# Design review: a minibinder for an Actinomycetes competence protein

The target is a competence protein from Actinomycetes.

Target sequence: MADDDVVEGTDTSDELIEQLAQLASDKELTLGCAESLTAGTLAARLGAAKGSSDWFRGGIVAYSREVKYGLLEVPEGPVVSESAARTMAESTSRLLGADIVVAVSGAGGPDPQDGRPPGTVCFATTGPDGTRSEEQRFDGDPQDVLARTVRHALSLLVERASA

Starting binder: RLSAARARLALRAIVREARRTGAFEIIIDMDLDENTINVAFRYRRGGDLYEARVRYEVDPETGEPTPVEEEVEVVERR

Here is the predicted structure of the unmutated complex.
């Protein structure tokens, strides 16, 4: 898939997947993901990676608020937030038994969500040393936002797996 | 209509079962008006890649999910 833009000095999603697969195998790490706006695209990329049956514990697509609240224990209220992404990552880590989990929640567009403009995406990763989170603002149409979200989630996984 | 607490119990039970089978790409959605949960997931068995789609009905009194429709197909053979 050649959907993501390559910015000078950054790896493509395919390159990140290859790095991640090698890191997970070498360090005997298990990985997982929690998705909303990416609707299973991130899990599909991870599941197709080399050796994924050994290290990919799965992904949870919590597209609706009700699944986020009910399954992932996100408090009722705004779901496009760092707090929600952190809860999604932590809950998914417990549910799947994965060492490192990345969670994504955002406003893919074209309309705002939770008072956040299109392109706002919150990320969280959890791992042995705790949970980190951040917010990104991506330009472009909904498909651009989705592609950049997947790439960034993969880069965060590589970062946590490298530590 | 299914309460939030009963929905949570059903969703947790379904994910636990999917995880037990080695599932990945777990996609979950639910319909509170019809008390149903739809799950799609993939798993490998004997080198082949399968995709399962299961519809559960949830008992609104207990939160117990019961599979009422299941489809499994081979996505990739080795």
């Amino acid at each position: 898939m050649a959907d993501d833009d390559v910015v000078e000095g950054t790896d493509t999603s395919d390159e990140l997947i290859e790095q991640l697969a090698q890191l997970a195998s070498d360090k005997e790490l298990t990985l997982g993901c929690a998705e909303s706006l990416t609707a299973g695209t991130l899990a599909a990329r991870l599941g197709a990676a080399k050796g994924s049956s050994d290290w990919f514990r799965g992904g949870i697509v919590a597209y609706s608020r009700e699944v986020k609240y009910g399954l992932l224990e996100v408090p009722e209220g705004p779901v496009v937030s760092e707090s929600a992404a952190r809860t999604m990552a932590e809950s998914t880590s417990r549910l799947l038994g994965a060492d490192i989990v990345v969670a994504v929640s955002g406003a893919g567009g074209p309309d705002p969500q939770d008072g956040r403009p299109p392109g706002t995406v919150c990320f969280a990763t959890t791992g042995p040393d705790g949970t980190r989170s951040e917010e990104q603002r991506f330009d472009g149409d909904p498909q651009d936002v989705l592609a950049r979200t997947v790439r960034h989630a993969l880069s965060l996984l590589v970062e946590r797996a490298s530590a | 209509r299914l309460s939030a607490a009963r929905a949570r119990l059903a969703l947790r039970a379904i994910v636990r079962e999917a995880r037990r089978t080695g599932a990945f790409e777990i996609i979950i959605d639910m319909d509170l008006d019809e008390n149903t949960i739809n799950v799609a997931f993939r798993y490998r068995r004997g080198g082949d890649l399968y995709e399962a789609r299961v519809r559960y009905e949830v008992d609104p009194e207990t939160g117990e999910p019961t599979p009422v429709e299941e489809e499994v197909e081979v996505v990739e053979r080795r």

All structures and binding effects here are model predictions, and experiments might show something different.

## I28R

I28R on the target: probable impairment. Binder I28, in the first strand, only grazes target V61 and L71, and with arginine the model cannot place the binder reliably. A long, charged side chain is presumably a poor partner for these nonpolar residues. The starting binder remains the working design.

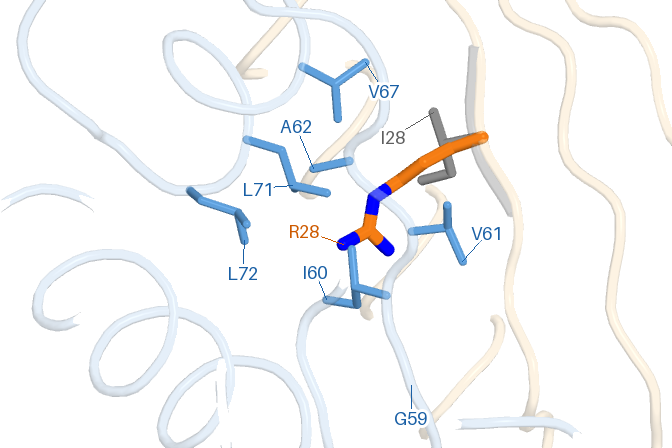
I28R laid onto the earlier pose near target V61, V67 and L71, with the old side chain gray, the new one orange and target residues blue. In every panel, a dashed line is a polar contact in that particular model; only those that persist from model to model count as bonds in the text.

## F24Q

The predicted affinity of the F24Q variant comes out ahead of the working design. Binder F24, in the first strand, has only glancing contact with target G47, F56 and G58. Q24 instead forms a backbone hydrogen bond with G59 in a target strand, while binder R19 loses its bond to the target L95 backbone. Replacing a bulky, little-used ring may let the two strands pair more closely. F24Q is carried forward.

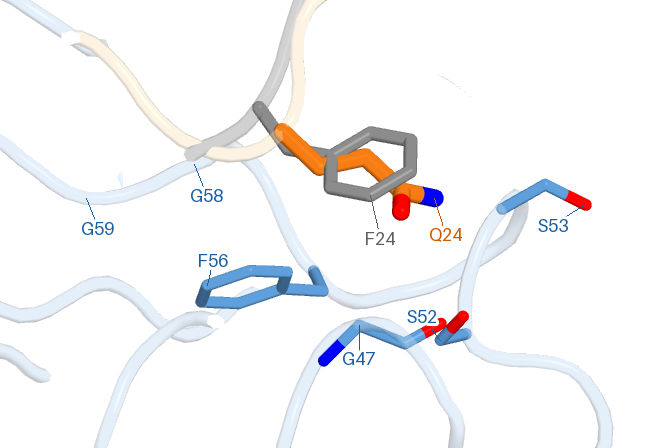
F24Q among target G47, S52, S53, F56, G58 and G59.

## R12A+R19W+D29N

In the R12A+R19W+D29N variant, predicted recognition of the target is much poorer. In the working design, binder R12 forms a salt bridge with target E73 and leans on L95. Binder R19 hydrogen-bonds to the target R57 backbone despite their like charges, and binder D29 bonds to target S64. The variant alters all these polar side chains and has no dependable docked position, so the loss cannot be traced to one change.

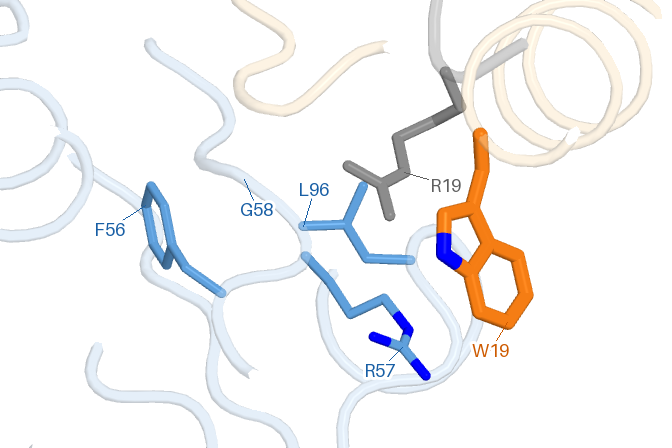
R19W beside target F56, R57, G58 and L96.

## L11V

In the L11V variant, the modelled interaction with the target is weakened. Binder L11, in the first helix, rests against target L71. Valine keeps that contact, but binder R8 loses its hydrogen bond to the target G70 backbone. The shorter, branched side chain may seat the helix less well, and leucine stays.

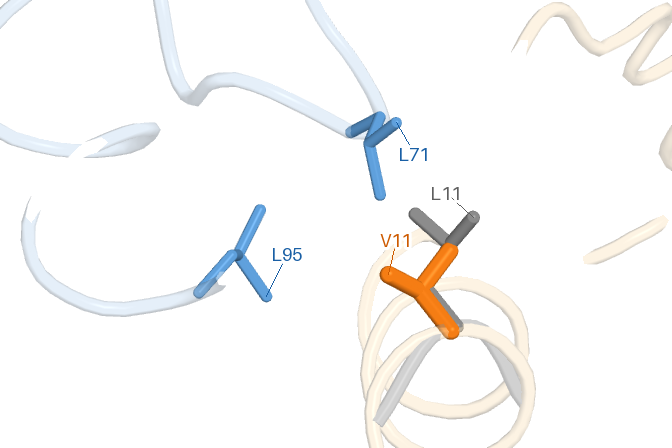
L11V near target L71 and L95, with the old binder laid onto the new pose.

## I26V

In terms of binding the target, I26V presumably makes the binder far inferior to the working design. Binder I26 pairs with target G59 and V61 through backbone hydrogen bonds, and the valine variant finds no convincing placement. Valine has the same backbone groups and suits strands well, so these contacts do not explain so large a cost for one methylene group.

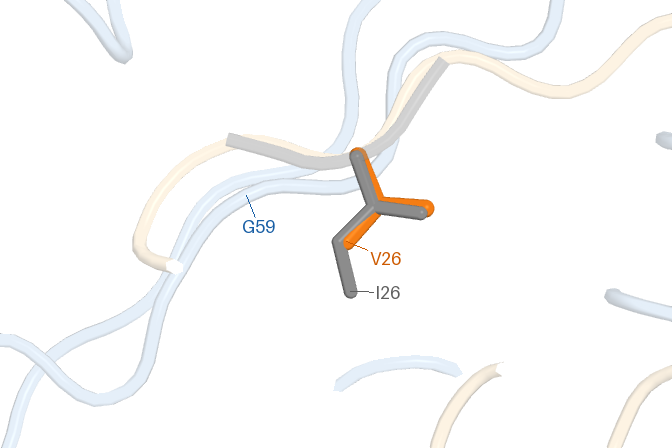
I26V laid onto the earlier pose beside target G59.

## R8L+L11F+R44K

Under R8L+L11F+R44K, predicted binding to the target is much worse. Binder R8 bonds to the target G70 backbone and forms a salt bridge with E73, neither of which a leucine side chain can do. Binder L11 touches target L71, where phenylalanine would need more room, and binder R44, in the second strand, has no consistent target contact. The resulting complex is too uncertain to show which change matters most.

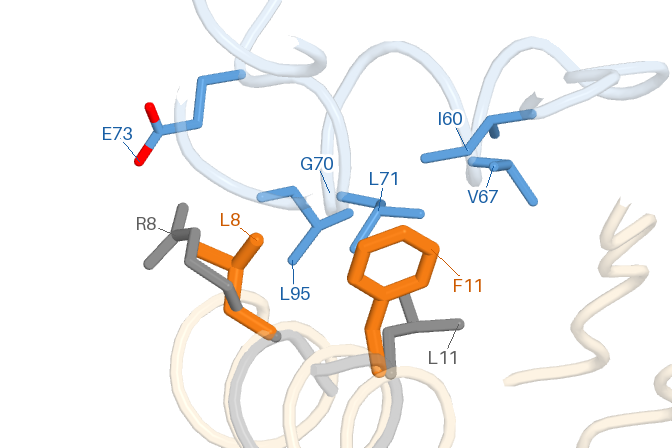
R8L and L11F laid onto the earlier pose near target I60, G70, L71, E73 and L95.

## V15M

V15M on the target: probable severe impairment. Binder V15 sits on the first helix against target L71 and L95, and with methionine the model settles on no clear binding mode. Both side chains are nonpolar, which suggests that the trouble is size or shape in a space suited to compact valine.

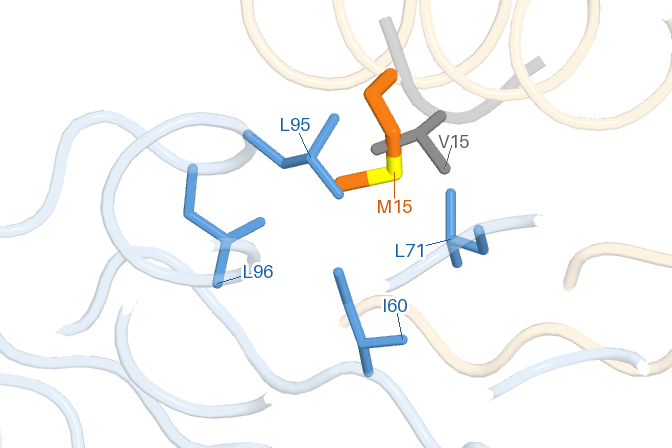
V15M near target I60, L71, L95 and L96.

## R8T+R19Y+I26N

The predicted affinity of the R8T+R19Y+I26N variant falls far behind the working design. Threonine lacks the charge and reach that binder R8 uses at target G70 and E73. Tyrosine replaces the binder arginine that bonds to the target R57 backbone, and asparagine puts a polar side chain on the binder strand where it pairs with target G59 and V61. The variant cannot be docked with confidence, and any of these changes could contribute.

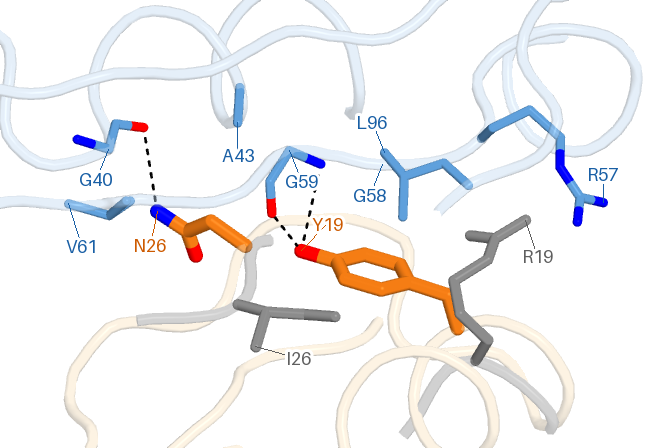
R19Y and I26N near target R57, G58, G59, V61 and L96.

## R12E+A23R+I27L

In the R12E+A23R+I27L variant, recognition of the target is expected to be poorer. R12E turns the binder's salt-bridge partner for target E73 into a like charge. A23R puts a positive charge in a binder loop that skims target R57, and I27L reshapes the side chain lying against target V61. Repulsion is a plausible cause, but no reliable pose emerges and the changes are not separated.

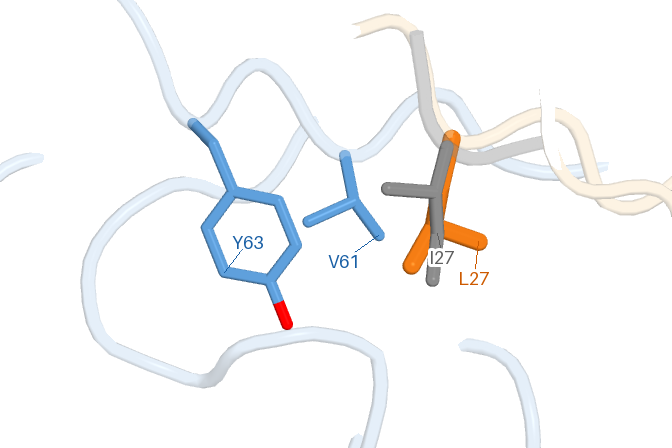
I27L laid onto the earlier pose beside target V61 and Y63.

## A23V

In the A23V variant, the predicted interaction with the target is weakened. Binder A23 makes only marginal contact with target R57, yet with valine the binder's position becomes uncertain. That contact explains little; a branched residue may instead disturb the loop leading into the pairing strand.

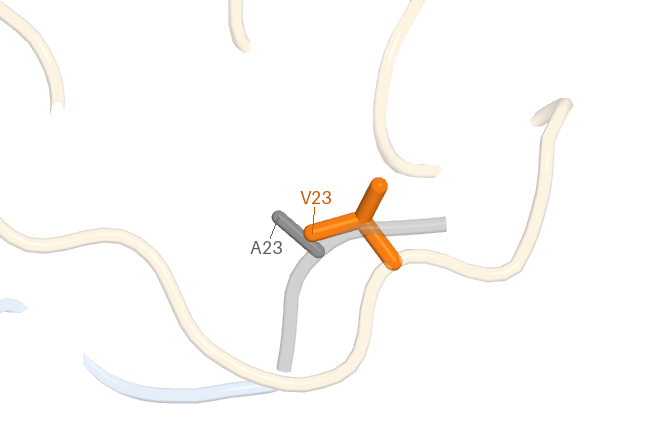
A23V, with no target residue close enough to be drawn.

## Q24F+E25V+I27P

As a partner for the target, the Q24F+E25V+I27P variant is presumably far inferior to the working design. It reverses F24Q and replaces binder E25 and I27, which touch target A43 and V61 respectively. No trustworthy complex results. The earlier comparison favors glutamine at 24, and proline at 27 may also distort the pairing strand, though its effect is not isolated.

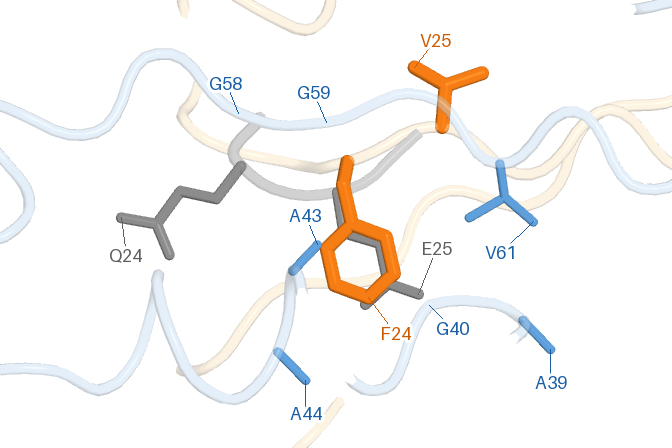
Q24F and E25V near target A43, A44, G58, G59 and V61.

## I28F

Under I28F, modelled binding to the target is worse. In the working design, binder I28 forms a backbone hydrogen bond with target V61 and touches V67. F28 lies against target I60 and L71 instead, without that bond. The ring finds nonpolar partners, but apparently at the expense of strand pairing, and the working design keeps isoleucine.

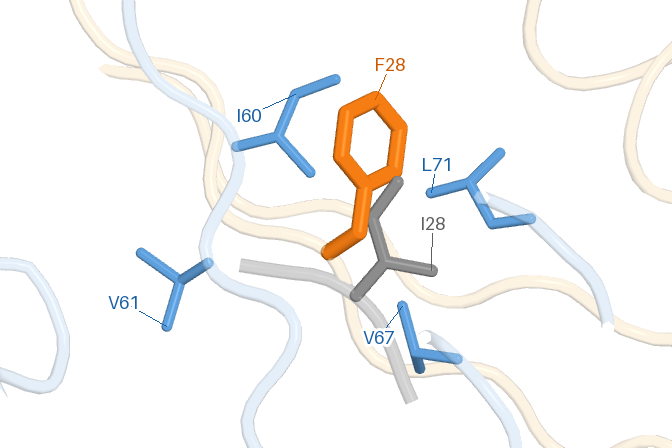
I28F among target I60, V61, V67 and L71.

## R44N

R44N on the target: probable severe impairment. Binder R44 has no lasting contact with the target, yet the asparagine variant has no well-defined bound position. The contacts do not account for this, although an effect on the binder's own sheet or overall charge is possible.

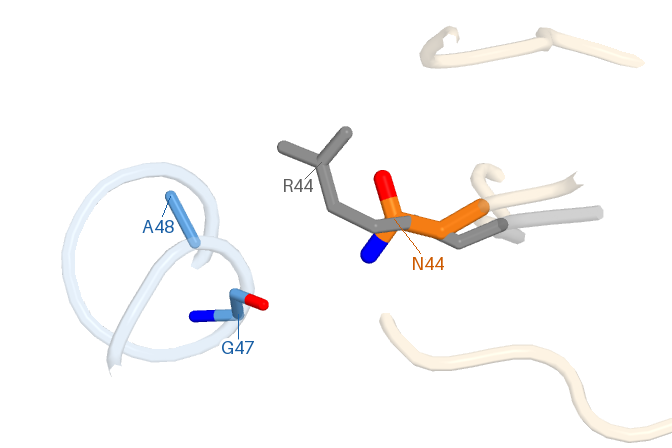
R44N laid onto the earlier pose near target G47 and A48.

## E25P+I28F+L32M

The computed affinity of the E25P+I28F+L32M variant comes out ahead of the working design. The binder shifts on the target. Where binder E25 touched target A43, P25 makes a backbone hydrogen bond with G59, necessarily through its carbonyl. Binder F28 lies against target V61, replacing the backbone bond and V67 contact of I28. In the following loop, where binder L32 had no steady partner, M32 both touches and hydrogen-bonds to target E66.

Elsewhere, binder R8 gains contact with target L95, binder V15 with L96, and binder Q24 bonds to the target S52 backbone. Binder I26 loses its bond to target G59, and binder I27 leaves V61. Since I28F alone is unfavorable, the gain seems to depend on one or both of the other changes, perhaps through the new pose. All three are carried forward.

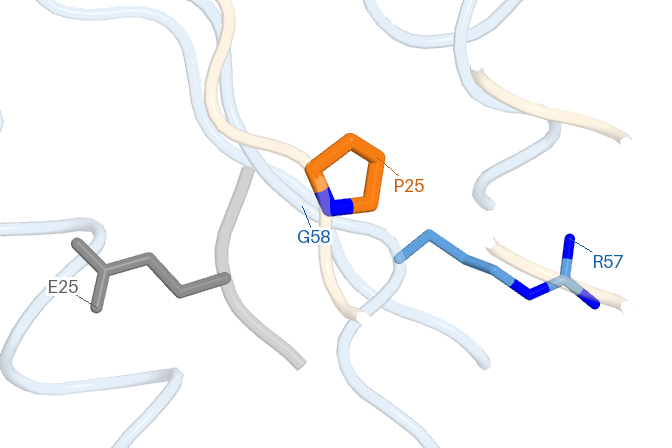
E25P near target R57 and G58, with the old binder laid onto the new pose.

## V15F

In the V15F variant, predicted recognition of the target is much poorer. Binder V15 now rests on target L96, and phenylalanine touches the same residue without gaining another partner. As with methionine, the extra bulk may keep the helix from sitting properly. Valine stays.

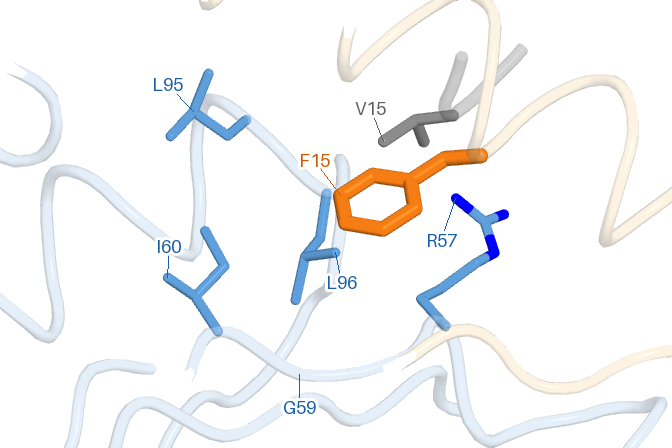
V15F near target I60, L95 and L96.

## A4G

In the A4G variant, the modelled interaction with the target is greatly strengthened. Binder A4, early in the first helix, presses against target G70, whereas glycine only brushes G70 and L71. Binder L11 gains contact with target I60, and binder Q24 now touches target S53 and bonds to the F56 backbone instead of leaning on that residue. Binder V15 and R19 lose their contacts with target L96 and R57, respectively. Glycine usually costs helix stability, but removing the methyl group may let this helix settle more favorably. A4G joins the working design.

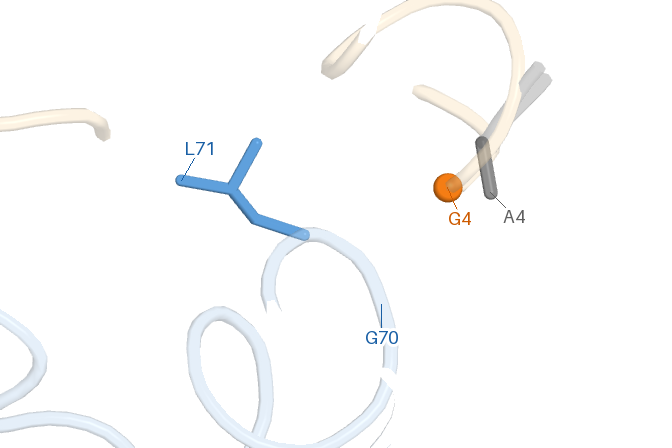
A4G beside target G70 and L71.

## A18L

In terms of binding the target, A18L presumably leaves the binder far inferior to the working design. Neither alanine nor leucine at this helix position makes steady target contact. Binder M30 gains contact with target V67, but binder L11 leaves target I60, binder I26 leaves target G47, and binder Q24 loses its bond to the target F56 backbone. The effect looks indirect, possibly from leucine crowding the binder's own fold. Alanine stays.

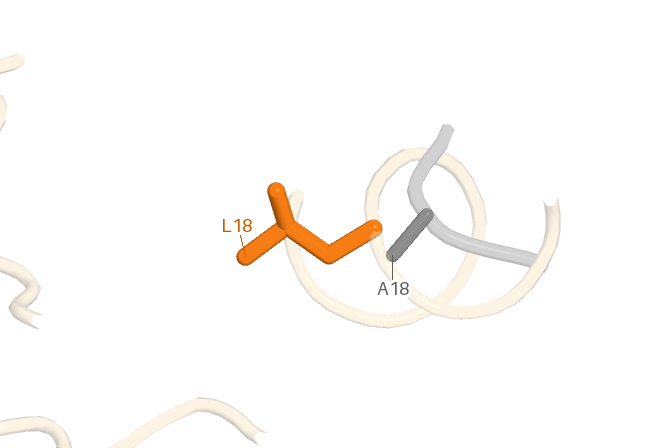
A18L, with no target residue close enough to be drawn.

## The overall best design

The best design carries A4G+F24Q+E25P+I28F+L32M. It is predicted to bind far better than the starting binder, and its interface is modelled with confidence.

Final binder: RLSGARARLALRAIVREARRTGAQPIIFDMDMDENTINVAFRYRRGGDLYEARVRYEVDPETGEPTPVEEEVEVVERR

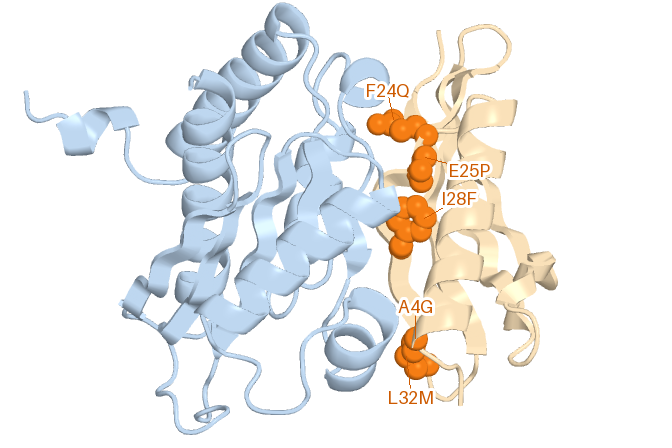
The whole final complex, with the target pale blue, the binder pale orange and side chains that differ from the start as orange spheres.

## What the predictions favor on this target

The predictions favor a binder strand paired with the target's G59–V61 strand. In the final pose, binder I26 and F28 supply the backbone bonds, and their nonpolar side chains cover target G47, F56, I60 and L96. Glutamine at binder position 24 adds hydrogen bonds to target S52 and F56, while binder M30 and M32 extend the interface over target L71, E66, V67 and G70. F28 is supported only in the company of P25 and M32.

The binder's first helix covers the nonpolar patch around target I60, L71 and L95. It favors glycine at 4, leucine at 11 and small side chains at 15 and 18. Binder R8 reaches the target G70 backbone and E73, R12 rests on target L95, and R19 bonds to the target L96 backbone. These arginines are worth keeping, although they are only ever replaced alongside other changes.

Changes to avoid in the binder are added bulk at 15, 18 or 23, valine at 11 or 26, arginine at 28, and asparagine at 44. Positions 18 and 44 show that a residue can matter to predicted binding without steadily touching the target.